# Designing a minibinder for a beta helix protein from Algibacter lectus

An exposed beta strand poses a double chemical problem. Its backbone amides and carbonyls need well-aligned hydrogen-bond partners, while the mixed polar and nonpolar side chains around it need a complementary surface. Here the strands belong to a right-handed beta helix domain-containing protein from Algibacter lectus, and the binder is a 65-residue minibinder. All structures and binding effects below are computed, and none is measured.

Target sequence, possibly one domain of the protein: MGGVHIKGTKNLLVKDCLFDENGTAGQEGFAHNMYLRRVYGAEVRDSRFLNSTSANGINISYSEDIKIYNCEMSGNYFRGVRAANTDGYLVYDCIVQNNGNVGDFS

Starting binder: MEIGPNLKKVKSVDLEEEELPDGRVLQILIFKMKEGDREYRFYFLDVDDELEEIVEEFKEEIKKQ

This is the structural model for those sequences.
């Protein structure tokens, strides 16, 4: 069981949130701190995504126009941020450190 | 639209509204978690009555716990 999932929306803003130690044993790669799917337009800012126990800080799939800034993604099992099948995805002015390994934003 | 943490871990859900300078309504979805006094806040523009319906469903599910 991950932290929060958000699927099928647009013009989303996430701010001033702390996600910490979310995840589920046995669901490695799936139970993220936050999961965005089919989100068309989002701003994620001023938030922290820490210590996912099984997956990424933020996972994004099948989405469009996602901005992530002024955030921290640290200590997560896999990546701080991961995106697939997503167009217009930006990460800037973030602290991304001490995450698992493999790939961008580790 | 689907949204939310595991409702078994949620103490309460609220929906607040704030009018923007241009007249649009910002809807603020707030989950207060049972552990750690955490809150998750999600902000939506241009989402009509769907959020209100979802929040009422969440409130009923939380009561059943």
């Amino acid at each position: 069981m991950g932290g929060v999932h958000i699927k099928g929306t647009k013009n989303l803003l996430v701010k001033d949130c702390l996600f910490d130690e979310n995840g589920t044993a046995g669901q490695e790669g799936f139970a993220h701190n936050m999961y965005l799917r089919r989100v068309y337009g989002a701003e994620v800012r001023d938030s922290r995504f820490l210590n996912s126990t099984s997956a990424n800080g933020i996972n994004i799939s099948y989405s469009e126009d996602i901005k992530i800034y002024n955030c921290e993604m640290s200590g997560n099992y896999f990546r701080g941020v991961r995106a697939a099948n997503t167009d217009g995805y930006l990460v800037y002015d973030c602290i991304v450190q001490n995450n698992g390994n493999v790939g961008d934003f580790s | 639209m689907e949204i939310g943490p595991n409702l078994k871990k949620v103490k309460s859900v609220d929906l607040e509204e704030e009018e923007l300078p241009d007249g649009r309504v910002l809807q603020i979805l707030i989950f207060k978690m049972k552990e750690g006094d955490r809150e998750y806040r999600f902000y939506f523009l241009d989402v009509d009555d769907e959020l209100e319906e979802i929040v009422e469903e969440f409130k009923e599910e939380i009561k059943k716990q």

In the starting model, binder strand 1 pairs with target His5 and Lys7, and binder strand 4 pairs with target Leu13. Each round mutates the current lead, initially the starting binder, and is compared with it.

## 1. p.Glu2Arg

All told, the p.Glu2Arg variant is predicted to bind the target more weakly. Binder Glu2, in strand 1, forms a backbone hydrogen bond with target Lys7, whereas the arginine variant has no reliable docked model. Arginine keeps the same backbone groups, so the likelier problem is its positive charge near that lysine.

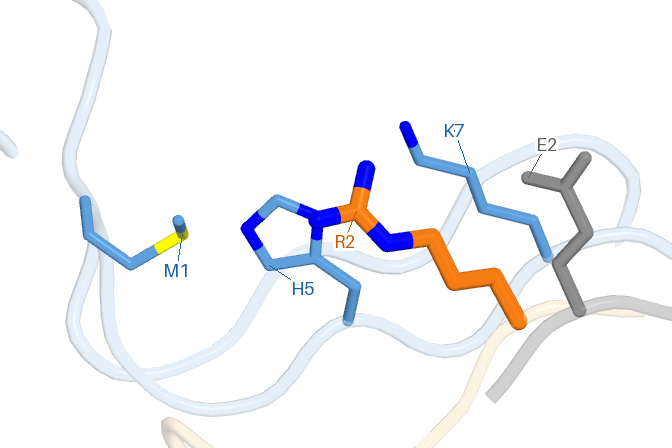
The p.Glu2Arg site beside target Met1, His5 and Lys7, with the old side chain gray, the new one orange and target residues blue. Here and below, any dashes link polar atoms that lie close in one sampled model; the text goes by what most predictions agree on, which may be fewer bonds.

## 2. p.Tyr40Arg + p.Arg41Lys

If p.Tyr40Arg + p.Arg41Lys is applied to the binder, predicted binding goes down. In binder strand 4, Tyr40 rests against target Val4 and Phe19, while Arg41 only grazes target Leu13, Val14, Lys15 and Cys17. The variant cannot be placed with confidence. A charge may be unwelcome beside the nonpolar Val4 and Phe19, but neither mutation is tested alone.

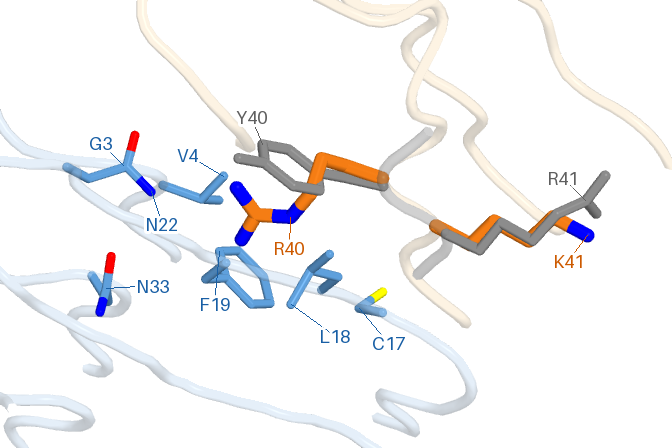
The p.Tyr40Arg + p.Arg41Lys variant laid onto the earlier pose, near target Val4, Cys17, Leu18 and Phe19.

## 3. p.Tyr40Phe + p.Leu45His

The thing to know about p.Tyr40Phe + p.Leu45His is that it weakens the predicted interaction. Binder position 40 loses only its hydroxyl, keeping a ring that could still cover target Val4 and Phe19. Binder Leu45, farther along strand 4, just brushes target Lys10 and Asn11. Even so, no trustworthy pose emerges, and the old contacts do not explain why.

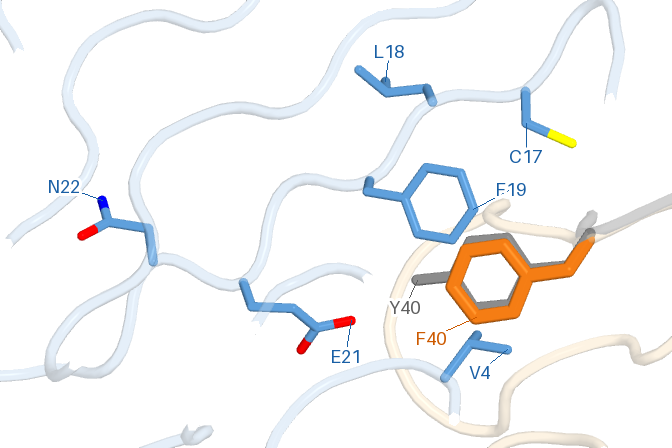
The p.Tyr40Phe site with target Val4, Cys17, Leu18 and Phe19.

## 4. p.Ile3Val + p.Phe44Tyr

All told, the p.Ile3Val + p.Phe44Tyr variant is expected to bind more weakly. Binder Ile3, in strand 1, sits against target Ile6, and binder Phe44, in strand 4, against target Thr9 and Leu12. The variant's placement is uncertain. Shortening one nonpolar side chain and adding a hydroxyl to the other could each disturb this packing.

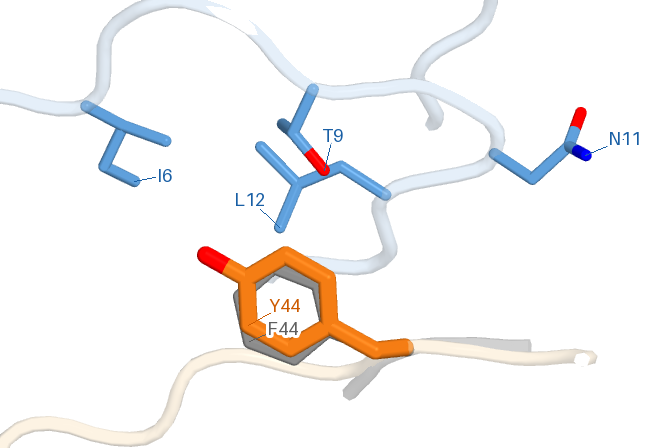
The p.Phe44Tyr site, with the variant laid onto the earlier pose, near target Ile6, Thr9 and Leu12.

## 5. p.Pro5Ala

If p.Pro5Ala is applied to the binder, predicted binding goes up sharply. Binder Pro5, in strand 1, leans on target Val4, whereas alanine only skims target Met1, Gly3 and Val4. The gains lie nearby: binder Asn6 forms a backbone hydrogen bond with target Gly3, and binder Glu2 hydrogen-bonds to target His5 and lies against Lys7. Binder Phe44 loses contact with target Thr9.

Proline restricts the backbone and lacks an amide hydrogen, so a small, less constrained residue plausibly lets the strand pair more fully. This variant becomes the current lead.

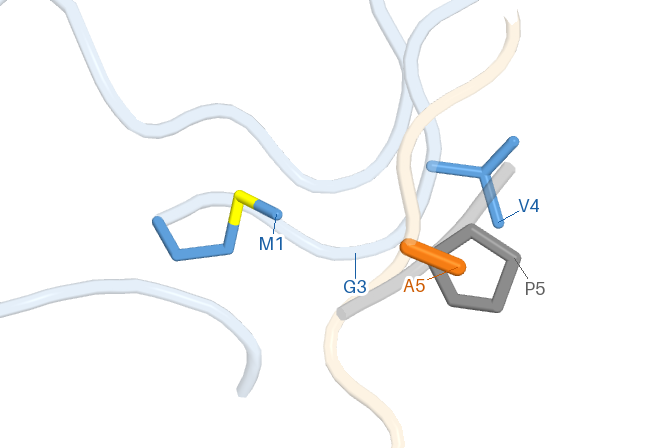
The p.Pro5Ala site with target Met1, Gly3 and Val4.

## 6. p.Tyr43Lys

The thing to know about p.Tyr43Lys is that it greatly weakens the modelled interaction. Like tyrosine, lysine at this strand 4 position keeps both the backbone hydrogen bond and the packing with target Leu13. Elsewhere, binder Tyr40 trades target Val4 for Met1, and binder Phe44 gains target Ile6. Binder Phe42 loses target Leu12, and binder Lys9 loses its bond to the backbone of target Glu21. The ring may steady the strand better than a flexible chain, and the new charge may be repelled by nearby target Lys15.

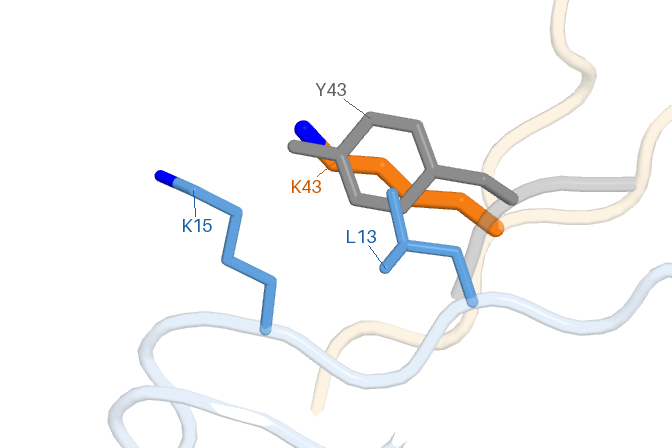
The p.Tyr43Lys site with target Leu13 and Lys15.

## 7. p.Tyr40Thr + p.Tyr43Trp

All told, the p.Tyr40Thr + p.Tyr43Trp variant binds more weakly in the prediction. In the current lead, binder Tyr40 spans target Val4, Cys17, Leu18 and Phe19, but threonine reaches only Cys17. Binder Trp43 keeps tyrosine's contacts with target Leu13 and adds Lys15. Binder Phe44 gains target Ile6 and Thr9, and binder Leu45 pairs its backbone with target Asn11. Threonine may give up packing without a compensating hydrogen bond, though tryptophan could equally be responsible.

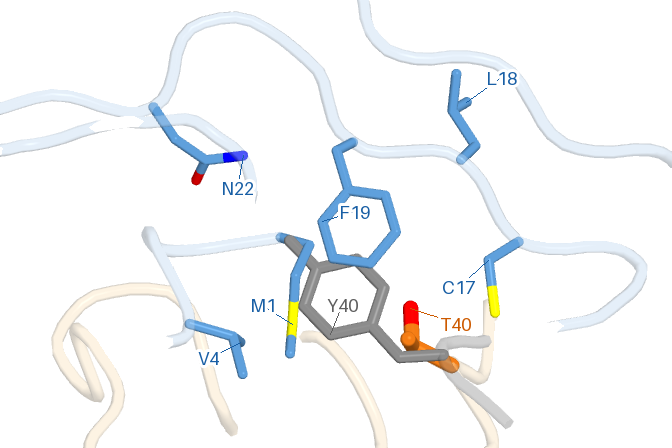
The p.Tyr40Thr site with target Val4, Cys17, Leu18 and Phe19.

## 8. p.Asn6Val

If p.Asn6Val is applied to the binder, binding is expected to drop. This loop residue keeps its backbone bond with target Gly3, but its packing moves from target Met1 to Gly2. Binder Phe31 and Met33 now touch target Met1, and binder Tyr40 hydrogen-bonds to that residue's backbone. Meanwhile, binder Lys9, Tyr40 and Phe42 lose target Glu21, Val4 and Leu12, respectively. A branched, nonpolar side chain seems to rearrange the target's N-terminus at a cost to the wider interface.

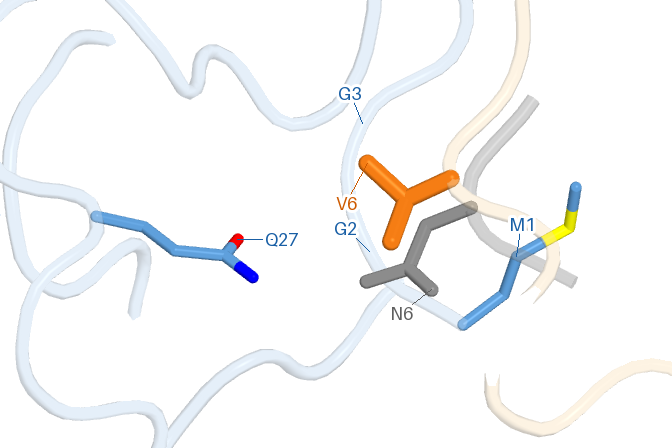
The p.Asn6Val site with target Met1, Gly2 and Gly3.

## 9. p.Arg38Leu

The thing to know about p.Arg38Leu is that it leaves the predicted interaction about the same. In the current lead, binder Arg38 in strand 4 lies against target Leu18, and leucine does likewise. The contact probably relies on arginine's hydrocarbon stem more than its charge. The mutation is not carried forward.

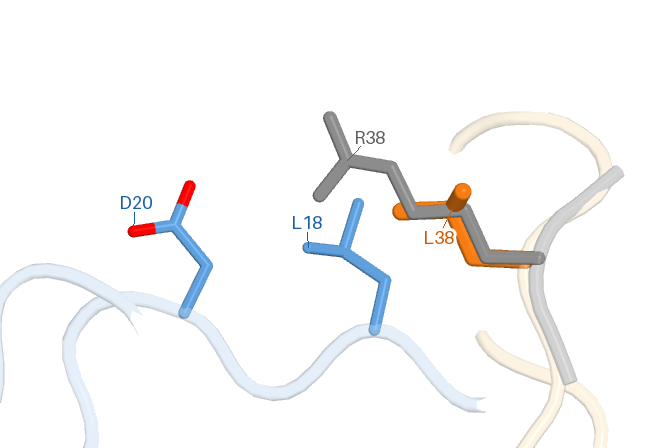
The p.Arg38Leu site with target Leu18 and Asp20.

## 10. p.Arg38Ile

All told, the p.Arg38Ile variant is predicted to bind much as the current lead does. Isoleucine takes over arginine's contact with target Leu18. Branching close to the backbone generally suits strands but brings no evident benefit here, and binder Arg38 stays.

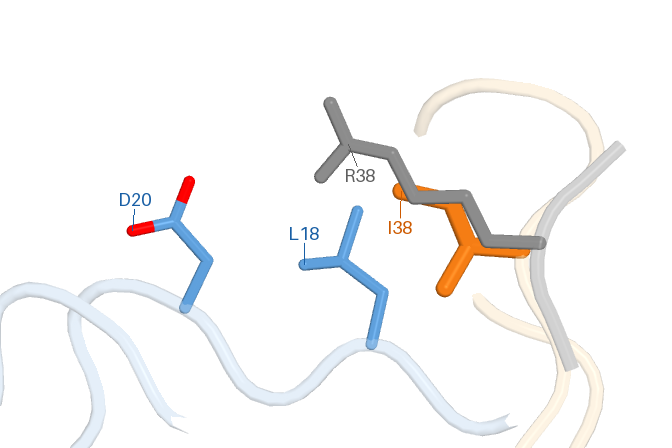
The p.Arg38Ile site with target Leu18 and Asp20.

## 11. p.Tyr43Ala

If p.Tyr43Ala is applied to the binder, computed binding goes down. Alanine retains tyrosine's backbone bond and contact with target Leu13, and binder Phe44 picks up target Ile6. A methyl group covers less of a leucine than a ring does, which may account for the loss. The larger drop with lysine suggests that positive charge carries an additional cost.

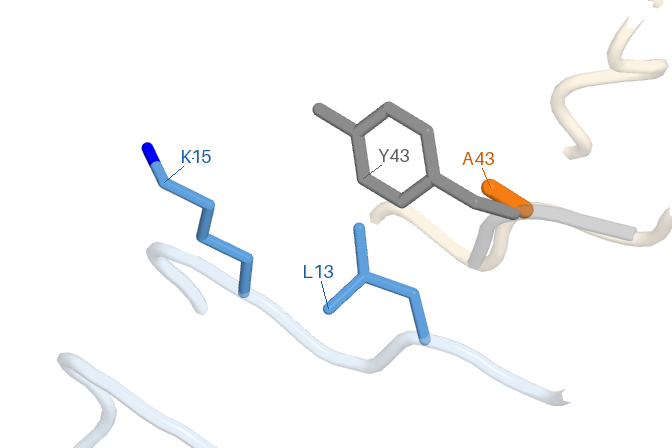
The p.Tyr43Ala site with target Leu13 and Lys15.

## 12. p.Phe44Tyr

The thing to know about p.Phe44Tyr on its own is that it weakens the predicted interaction. Binder Phe44 contacts target Leu12, and tyrosine keeps this while also reaching Thr9. However, binder Ile3 loses target Ile6, and binder Tyr40 loses target Leu18. The added hydroxyl may nudge the binder out of its close fit. This agrees with round 4 but leaves the effect of p.Ile3Val unknown.

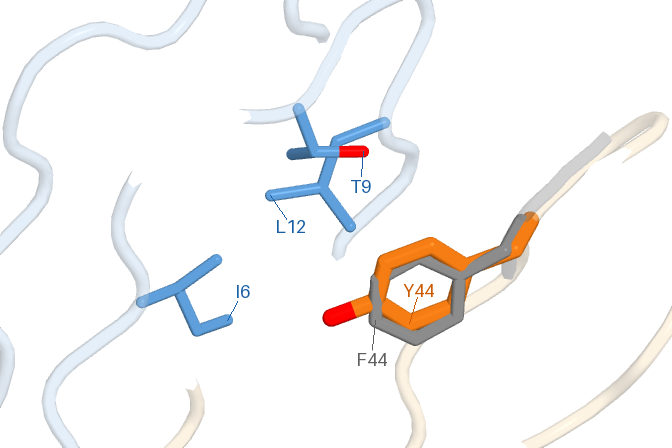
The p.Phe44Tyr site with target Ile6, Thr9 and Leu12.

## 13. p.Arg38Met

All told, the p.Arg38Met variant shows essentially no change in predicted binding. Methionine meets target Leu18 as arginine does. Together with leucine and isoleucine, it suggests that hydrocarbon chains of various shapes serve equally well here. The current lead keeps Arg38.

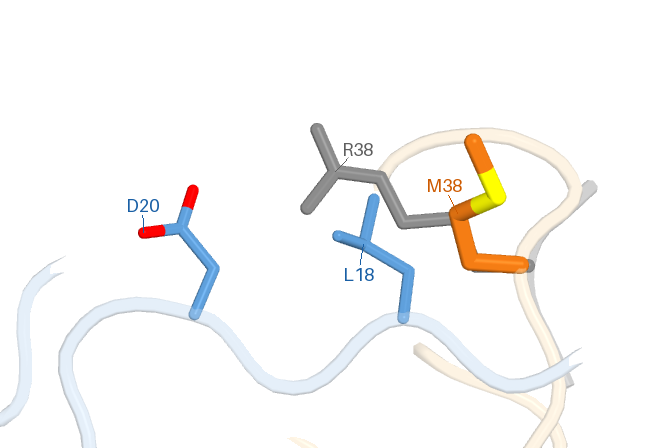
The p.Arg38Met site with target Leu18 and Asp20.

## 14. p.Ala5Glu

If p.Ala5Glu is applied to the binder, predicted binding falls steeply. Binder Ala5 makes only glancing contact with target Met1, Gly3 and Val4, yet the glutamate variant has no dependable pose. Light contact need not mean spare room: a longer, charged side chain may crowd the paired strands or be cut off from water.

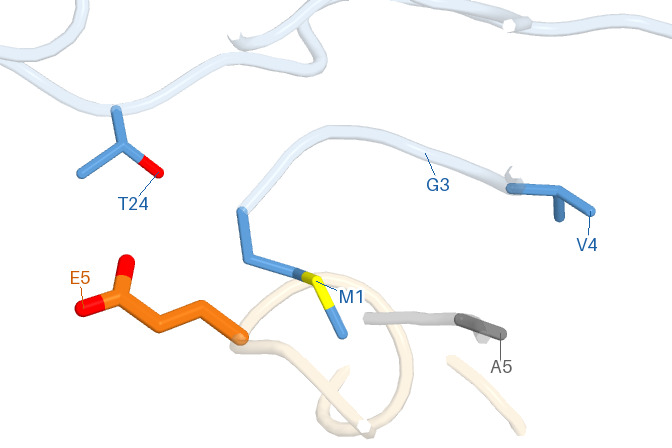
The p.Ala5Glu variant laid onto the earlier pose, near target Met1, Gly3, Val4 and Thr24.

## 15. p.Gly4Asn

The thing to know about p.Gly4Asn is that it weakens the computed interaction. Binder Gly4, in strand 1, hydrogen-bonds through its backbone to both the backbone and the side chain of target His5. Asparagine keeps the backbone pairing and touches target Met1, but loses the bond to the histidine side chain. Binder Glu2 also loses its bond to target His5 and its packing against Lys7. Glycine probably leaves the histidine room to sit close.

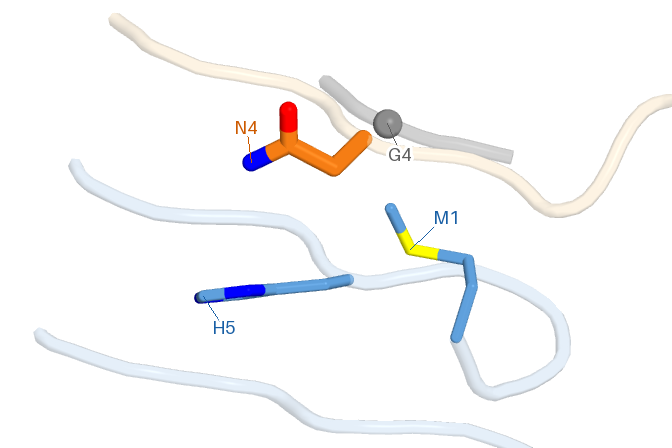
The p.Gly4Asn site with target Met1 and His5.

## 16. p.Lys9Arg + p.Tyr40Asn

All told, the p.Lys9Arg + p.Tyr40Asn variant is predicted to bind far more strongly. In a binder loop, Lys9 hydrogen-bonds to the backbone of target Asp20 and Glu21, while arginine keeps only Asp20. Binder Asn40 gives up tyrosine's packing on target Val4, Leu18 and Phe19, retains Cys17, and hydrogen-bonds to the Leu18 backbone. Binder Asn6 now lies against target Gly3 and bonds to Asn22, and binder Phe42 exchanges target Leu12 for Cys17.

Asparagine's amide may satisfy a backbone group that the threonine of round 7 does not, though the gain cannot be assigned to either mutation alone. Both enter the current lead.

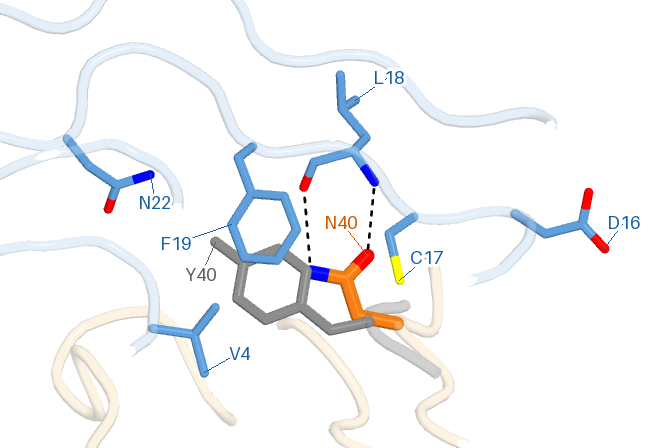
The p.Tyr40Asn site with target Val4, Cys17, Leu18 and Phe19.

## 17. p.Ile3Asn + p.Phe44Val

If p.Ile3Asn + p.Phe44Val is applied to the binder, binding is expected to fall a long way. Binder Ile3 and Phe44 both press on target Ile6, and Phe44 also covers Leu12. The variant yields no credible docked structure. Making one side chain polar and shrinking the other probably undoes this shared hydrophobic cluster, although their separate effects are unknown.

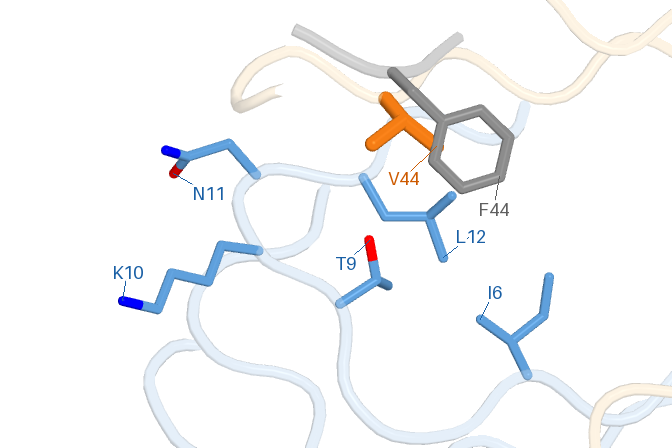
The p.Phe44Val site with target Ile6, Thr9 and Leu12.

## What the target wants

The best design is the round 16 variant, p.Pro5Ala + p.Lys9Arg + p.Tyr40Asn. Its interface is modelled with confidence, and its predicted binding is far stronger than the starting binder's.

Final binder: MEIGANLKRVKSVDLEEEELPDGRVLQILIFKMKEGDRENRFYFLDVDDELEEIVEEFKEEIKKQ

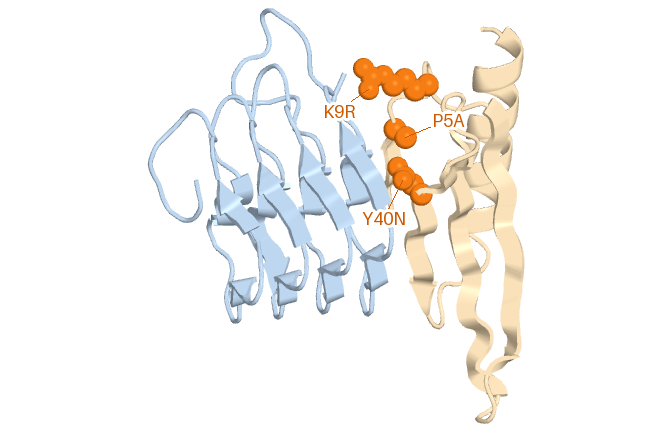
The final complex, with the target pale blue, the binder pale orange and the side chains that differ from the start as orange spheres.

The predictions favor backbone pairing on two fronts: binder Glu2, Gly4 and Asn6 with target Lys7, His5 and Gly3, and binder Tyr43 with target Leu13. Along the first, they prefer glutamate to arginine at binder position 2, glycine at 4, alanine at 5 and asparagine at 6.

The modelled nonpolar core consists of binder Ile3, Phe42 and Phe44. Phe42, never mutated here, contacts target Val4, Ile6, Val14, Cys17 and Phe19, while Ile3 and Phe44 share target Ile6. Tyrosine is the preferred cover for target Leu13 at binder position 43. Binder Arg9 and Asn40 are favored as a pair, bonding to the backbone of target Asp20 and Leu18. Binder position 38 accepts arginine, leucine, isoleucine or methionine about equally.

The predictions argue against proline or glutamate at binder position 5, lysine or alanine at 43, a ring hydroxyl at 44, and making position 3 polar while shrinking 44. They also caution against judging a mutation by its new contacts alone, since several variants add contacts and still have weaker predicted binding.